# A nanobody against a PaaI family thioesterase

The surface this nanobody covers is a mostly helical patch, edged by loops, on a PaaI family thioesterase from a Gammaproteobacteria bacterium. All structures and binding effects here are computed rather than measured, and may be mistaken.

Target: MRDEQRRSLDGLRARAITIPMPQADRDKWAGGFNQLAAMQHFGATLDLADDKLVRVVLPKVEDHHRGGLGTSAVNGAVIAGMFDCALGVAGVMQFPRQRTGTVELSIKLLRPVVGDTLEFYAVAIKSSKAIAFAESELFSGGRLCALATGMVAIASDRDWAAVP

Starting nanobody: QVQLVESGGGLVQAGGSLRLSCAASGRISSNSVMGWFRQAPGKERESVAAIYVGSGNTHYADSVKGRFTISRDNSKNTVYLQMNSLKPEDTAVYYCAASDNPLYLDLDDFAYWGQGTQVTVSS

Modelled complex:
């Protein structure tokens, strides 16, 4: 199971472009990101130690993460929110010090997620002047459970200047 | 928009204590960082302490660790700096500051500043 995950992540890394930020700066950025209310609410942790892979972990799935449509599986809204987080980070890392937003998010749920730990890995696969294209994979217990793609774009300055 | 107003500065003897307050008006989001900076005459403004609004985690400059405590009262939208065991070297204008982007916390990333409160520590 761990070997299957490692092989899949090697493939993801092979398609990835490099995060254009030194490791010390990535670690500092991740430290601040982990203080955000959304990360605290999910109970999740961002790790940017790798120069290509964004890693977002939910180390302990709790009851409030489960229960979509009367099941014990992790709720699809939680999965979608955490993919947005992982893909968004993969995108914004291509545009240091700029505001970005997710403009496209597509998710394929391959199987119910019943494990106690979630691991989301994301990479940017292409970056243009104003848009990054990202891919992400969700593992639980070493098993691939979901796939996602996303587009992350530099935000328009007029509308974003009004947001506190 | 956020407005920050400091209070609690003054003159105190070395070894004494002061408590600074920073009242915020306007919206302080759970993604904000609030903190204290100081500037002594002829020196650059330096970070003293910070608190992450969302997590409640704190950070301190080495020169004040163990003597200063930053805290926040969410119900009053107020940040405090408890300064104990004060030294003449702590003499400075103390500024409250806030950033709504905790991802970049250099001095230039703090968008909101108070007018400052003078702290003078006599020997």
């Amino acid at each position: 199971m761990r070997d299957e995950q490692r092989r899949s992540l090697d493939g993801l890394r092979a398609r990835a472009i490099t995060i254009p930020m030194p490791q010390a700066d990535r670690d500092k950025w991740a430290g601040g990101f982990n203080q955000l209310a959304a990360m605290q609410h999910f109970g999740a942790t961002l790790d940017l130690a790798d120069d290509k892979l964004v890693r977002v972990v939910l180390p302990k799935v709790e009851d409030h993460h489960r229960g979509g449509l009367g099941t014990s599986a992790v709720n699809g809204a939680v999965i979608a929110g955490m993919f947005d987080c992982a893909l968004g980070v993969a995108g914004v890392m291509q545009f240091p010090r700029q505001r970005t937003g997710t403009v496209e998010l597509s998710i394929k749920l391959l199987r119910p997620v019943v494990g106690d730990t979630l691991e989301f890995y994301a990479v940017a696969i292409k970056s243009s002047k104003a848009i990054a294209f990202a891919e992400s994979e969700l593992f639980s217990g070493g098993r691939l459970c979901a796939l996602a793609t996303g587009m992350v774009a530099i935000a328009s300055d007029r509308d974003w200047a009004a947001v506190p | 928009q956020v407005q920050l107003v400091e209070s609690g500065g003054g003159l105190v003897q070395a070894g004494g204590s002061l408590r600074l307050s920073c009242a915020a008006s306007g919206r302080i989001s759970s993604n904000s960082v609030m903190g204290w900076f100081r500037q002594a005459p002829g020196k650059e403004r330096e970070s003293v302490a910070a608190i992450y609004v969302g997590s409640g985690n704190t950070h301190y400059a080495d020169s004040v660790k163990g003597r200063f405590t930053i805290s926040r009262d969410n119900s009053k939208n107020t940040v405090y700096l408890q300064m104990n065991s004060l030294k003449p070297e702590d003499t400075a204008v103390y500024y409250c500051a806030a950033s709504d982007n905790p991802l970049y916390l250099d001095l230039d990333d703090f968008a909101y500043w108070g007018q400052g409160t003078q702290v003078t520590v006599s020997s």

On the target, the helical part comprises K28, W29, G32, F33, Q35, A37 and Q40, while loops contribute M21, L36, P96, R97 and R99. Numbering is sequential along each chain, without an antibody scheme. Each mutant is built on and compared with the template, the best design so far. The starting nanobody cannot be placed reliably on the target.

## 1. P102->A

With P102->A in CDR3, predicted affinity decreases. Neither version settles into a dependable binding mode, so contacts cannot explain the difference. The proline stays.

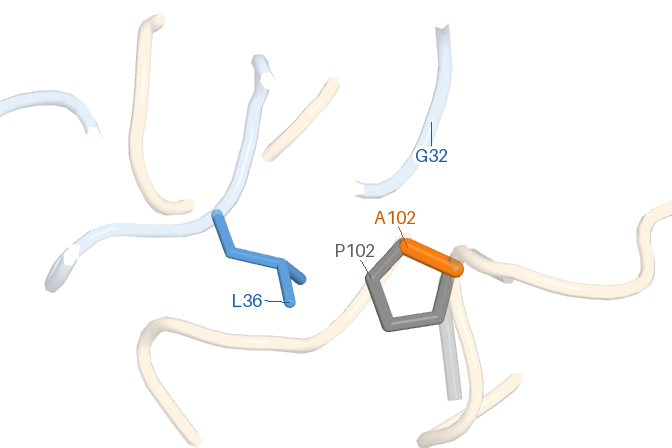
P102->A near target G32 and L36, with the old side chain gray, the new one orange and target residues blue. Here and below, any dashes link polar atoms that lie close in one sampled model; the text follows the consensus of the predictions, so the two can differ.

## 2. S55->H

The CDR2 replacement S55->H ranks lower and is dropped. The nanobody's placement remains uncertain, leaving no structural explanation.

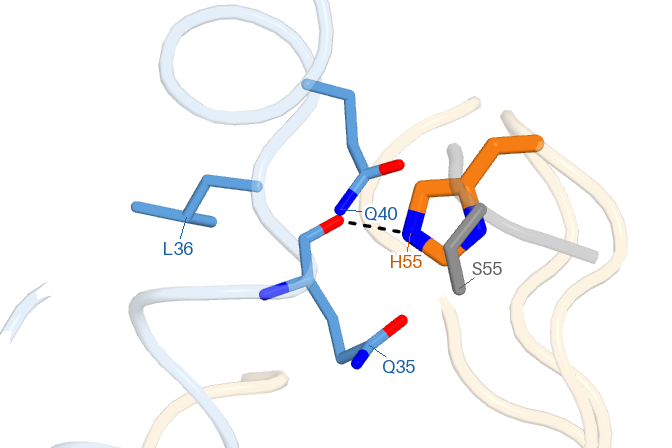
S55->H with target Q35, L36 and Q40.

## 3. G54->Y

Predicted affinity increases with G54->Y, also in CDR2. The complex now has a defined arrangement, with the tyrosine lying against target A37 and Q40 and hydrogen-bonding to target H41. A ring with a polar tip plausibly provides an anchor that glycine cannot. This mutant becomes the template.

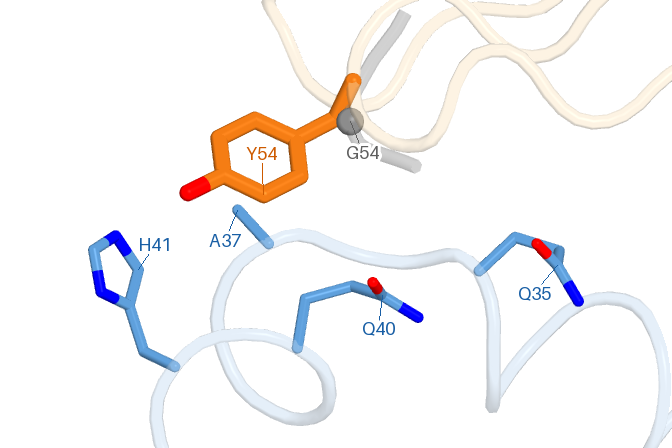
G54->Y with target Q35, A37, Q40 and H41.

## 4. L103->F

L103->F in CDR3 leaves predicted affinity essentially unchanged. Leucine touches target W29 and F33, and phenylalanine extends that contact to target G32 and L36. However, binder Y104 loses its hydrogen bond to W29, which may cancel the gain. The template keeps leucine.

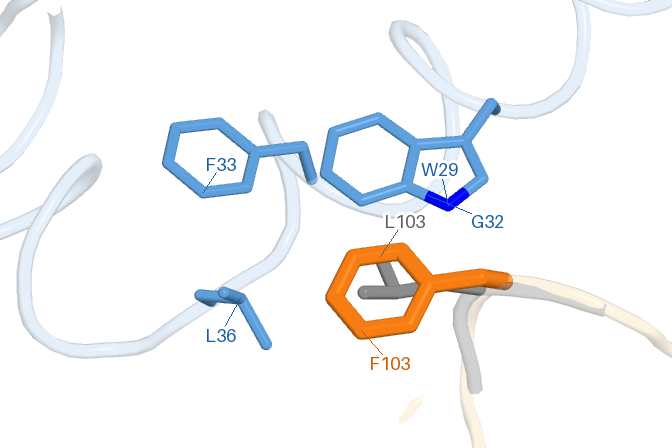
L103->F with target W29, G32, F33 and L36.

## 5. N31->D, S32->G, S55->T and L103->F

Combining N31->D and S32->G in CDR1 with S55->T and L103->F gives a higher predicted affinity, and all four are carried forward. Like the asparagine, binder D31 rests on target L36 and hydrogen-bonds to the backbone of target A37. Binder T55 preserves the serine's hydrogen bond to target Q35 and its packing with Q35 and Q40. Binder position 32 has no lasting contact either way.

The phenylalanine makes the same trade as before, and binder P102 moves from target L36 to target G32. Since L103->F alone is neutral, the gain probably involves the other replacements, but the contacts do not say which.

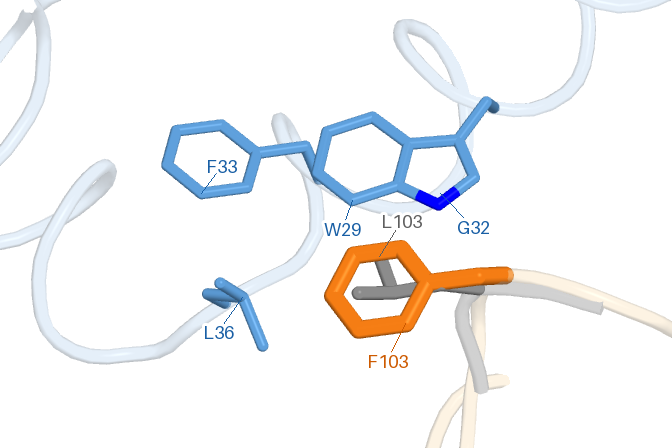
L103->F in the combined mutant, with target W29, G32, F33 and L36.

## 6. Y52->G and T55->S

The CDR2 pair Y52->G and T55->S scores far below the template. Both original residues lie against target Q35, and the mutant no longer docks convincingly. Serine has already supported a defined complex at position 55, so losing the tyrosine ring is the likelier cause, though the two are not separated here.

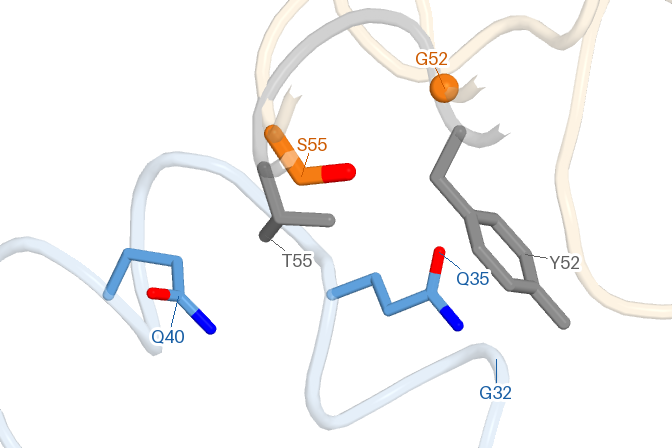
Y52->G and T55->S with target G32, Q35 and Q40.

## 7. P102->A and Y104->S

Predicted affinity decreases sharply when P102->A accompanies Y104->S in CDR3. The tyrosine contacts target W29 and R97 and hydrogen-bonds to the R97 backbone, whereas serine only grazes target K28. Alanine scarcely reaches target G32, where the proline sits, and binder F103 loses that contact too. Both smaller side chains give up packing, so either could contribute.

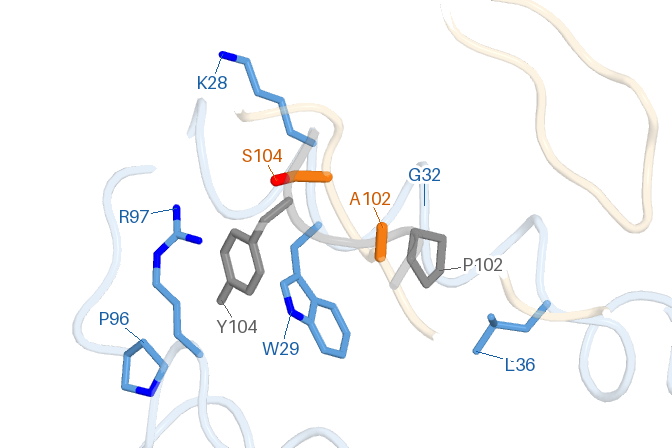
P102->A and Y104->S with target K28, W29, G32 and R97.

## 8. D31->R, Y54->N, P102->L and D106->A

A mutant spanning all three CDRs, with D31->R, Y54->N, P102->L and D106->A, ranks much lower. The arginine leaves target L36 and A37 for a backbone hydrogen bond to target P164. The asparagine bonds to the target Q35 backbone, giving up the tyrosine's contacts with A37, Q40 and H41. Alanine removes the salt bridge to target R97.

The leucine adds target L36 to the proline's contact with target G32, and binder Y104 reaches target M21. These gains evidently fall short, but no single replacement can be blamed.

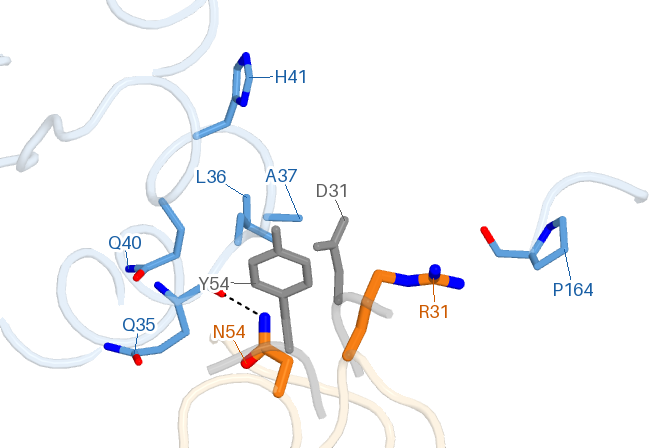
D31->R and Y54->N with target Q35, L36, A37, Q40, H41 and P164.

## 9. Y104->L and D106->G

Together, Y104->L and D106->G lower predicted affinity. Leucine keeps contact with target W29 and picks up target D25 and K28, but loses the tyrosine's packing and backbone hydrogen bond at target R97. Glycine forfeits the salt bridge to the same arginine, and binder P102 slides from target G32 to L36. The weakened hold on R97 is a reasonable explanation.

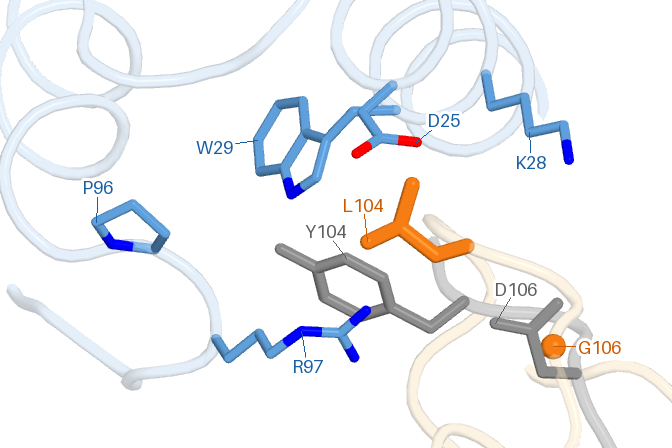
Y104->L and D106->G with target D25, K28, W29 and R97.

## 10. D31->W

For D31->W, predicted affinity is much lower. The aspartate fits against target L36 and the A37 backbone, while the tryptophan mutant has no reliable placement. Asparagine makes the same contacts as aspartate and arginine does not, suggesting that this spot suits a short polar side chain.

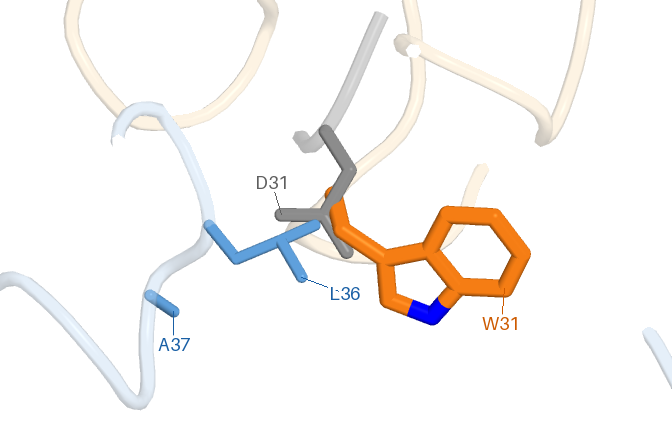
D31->W with target L36 and A37.

## 11. L107->P and D109->N

With L107->P and D109->N in CDR3, the design scores above the template and takes its place. Position 107 has no persistent target contact before or after, and asparagine trades a salt bridge with target R97 for a glancing touch. Binder P102 gains target L36, while binder F103 loses target G32. These changes do not readily explain the improvement. Proline may stiffen the loop, but its effect is not isolated.

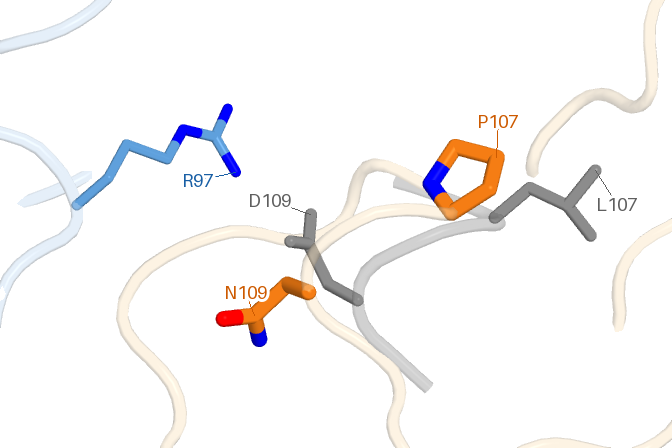
L107->P and D109->N with target R97.

## 12. D106->R

Reversing a CDR3 charge with D106->R decreases predicted affinity steeply. The salt bridge to target R97 gives way to neighboring positive charges. Binder D108 pairs with R97 instead, without rescuing the design. Together with the alanine and glycine mutants, this points to a need for an acid at 106.

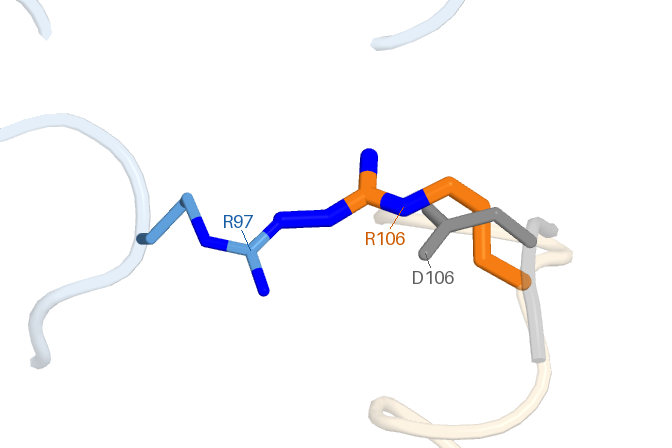
D106->R with target R97.

## 13. Y52->H, D100->G, P102->L and F103->Y

The set Y52->H, D100->G, P102->L and F103->Y ranks far lower, and the binding mode becomes uncertain. In the template, Y52 contacts target Q35, while P102 and F103 between them cover target W29, G32, F33 and L36. Binder D100 has no stable target partner. Disturbing both CDR2 and CDR3 leaves the cause unresolved.

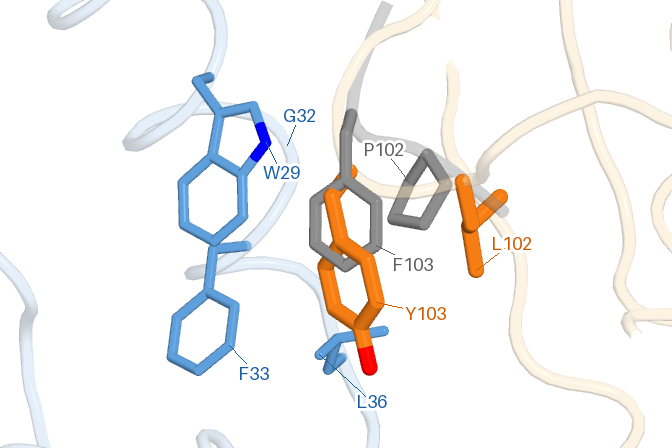
P102->L and F103->Y with target W29, G32, F33 and L36.

## 14. Y52->S

On its own, Y52->S brings a large decrease in predicted affinity. Serine still touches target Q35, and binder N57 gains contact there, so the list of partners does not account for the loss. The tyrosine may provide broader packing or support CDR2, consistent with the poor showing of the mutants carrying glycine or histidine here.

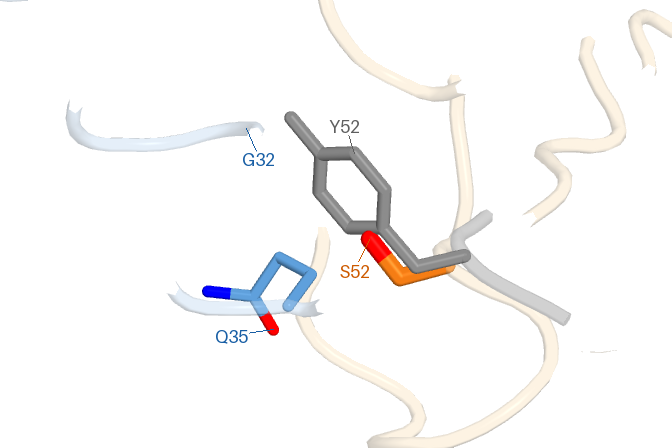
Y52->S with target G32 and Q35.

## 15. M34->L

M34->L in CDR1 raises predicted affinity and enters the template. Neither side chain stays in contact with the target, but binder D100 now forms a salt bridge with target R99. This position usually faces the nanobody core, so leucine may act indirectly by adjusting how the loops sit.

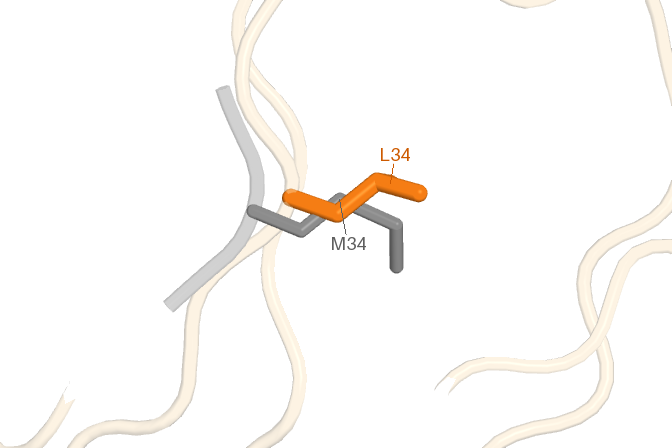
M34->L, with no target residue near enough to be drawn.

## 16. D31->N, G32->S, Y54->G and F103->P

Restoring starting residues through D31->N, G32->S and Y54->G, along with F103->P, gives a far lower predicted affinity. The nanobody shifts on the target. The asparagine bonds to the backbone of target A37 and A38 but leaves target L36, and the serine remains out of steady contact. Glycine only brushes target A37 and misses Q40. The new proline keeps target W29 and F33 but exchanges L36 for G32.

Binder Y52 gains target G32 and L36, binder N57 gains target Q35, and binder P102 loses target G32. Removing Y54 probably matters, given mutant 3, although the other replacements may share the cost.

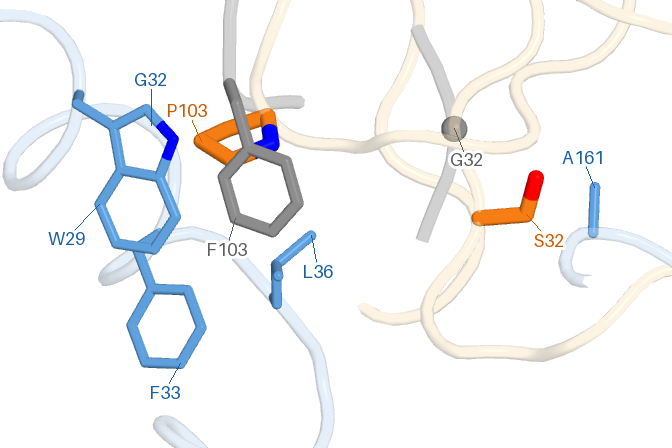
G32->S and F103->P with target W29, G32, F33 and L36.

## What this target wants from a binder

The best design is mutant 15, which ranks far above the start and has a confidently modelled interface. It carries N31->D, S32->G, M34->L, G54->Y, S55->T, L103->F, L107->P and D109->N.

Final nanobody: QVQLVESGGGLVQAGGSLRLSCAASGRISSDGVLGWFRQAPGKERESVAAIYVYTGNTHYADSVKGRFTISRDNSKNTVYLQMNSLKPEDTAVYYCAASDNPFYLDPDNFAYWGQGTQVTVSS

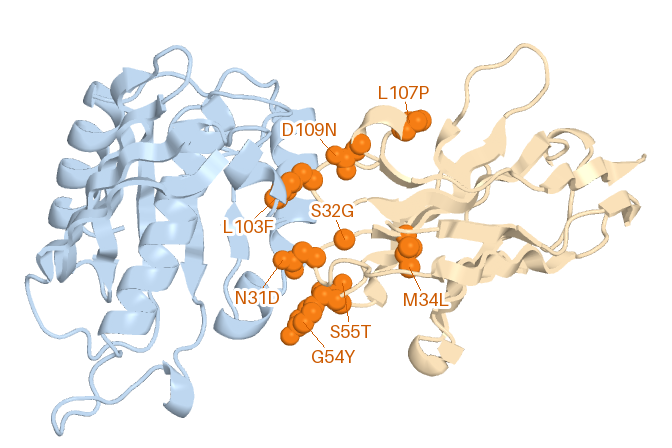
The final complex, with the target pale blue, the nanobody pale orange and side chains that differ from the start as orange spheres.

Along the target's Q35 to Q40 stretch, the predictions favor tyrosines at binder positions 52 and 54, with small hydrogen-bonding residues at 55 and 57 facing Q35. A short polar residue at binder 31 suits target L36 and the A37 backbone.

Over target W29, G32, F33 and L36, they favor proline at binder 102 and a hydrophobic side chain at 103, where leucine and phenylalanine perform similarly. Binder Y104 links this patch to target R97. An acid at binder 106 pairs with R97, and another at 100 can reach target R99. Leucine at binder 34 is favored without direct contact.

The predictions argue against bulk at binder 31, a positive charge at 106, and shrinking the tyrosines at 52, 54 or 104, though the evidence at 104 comes only from combined replacements. Extra contacts alone do not guarantee a higher predicted affinity.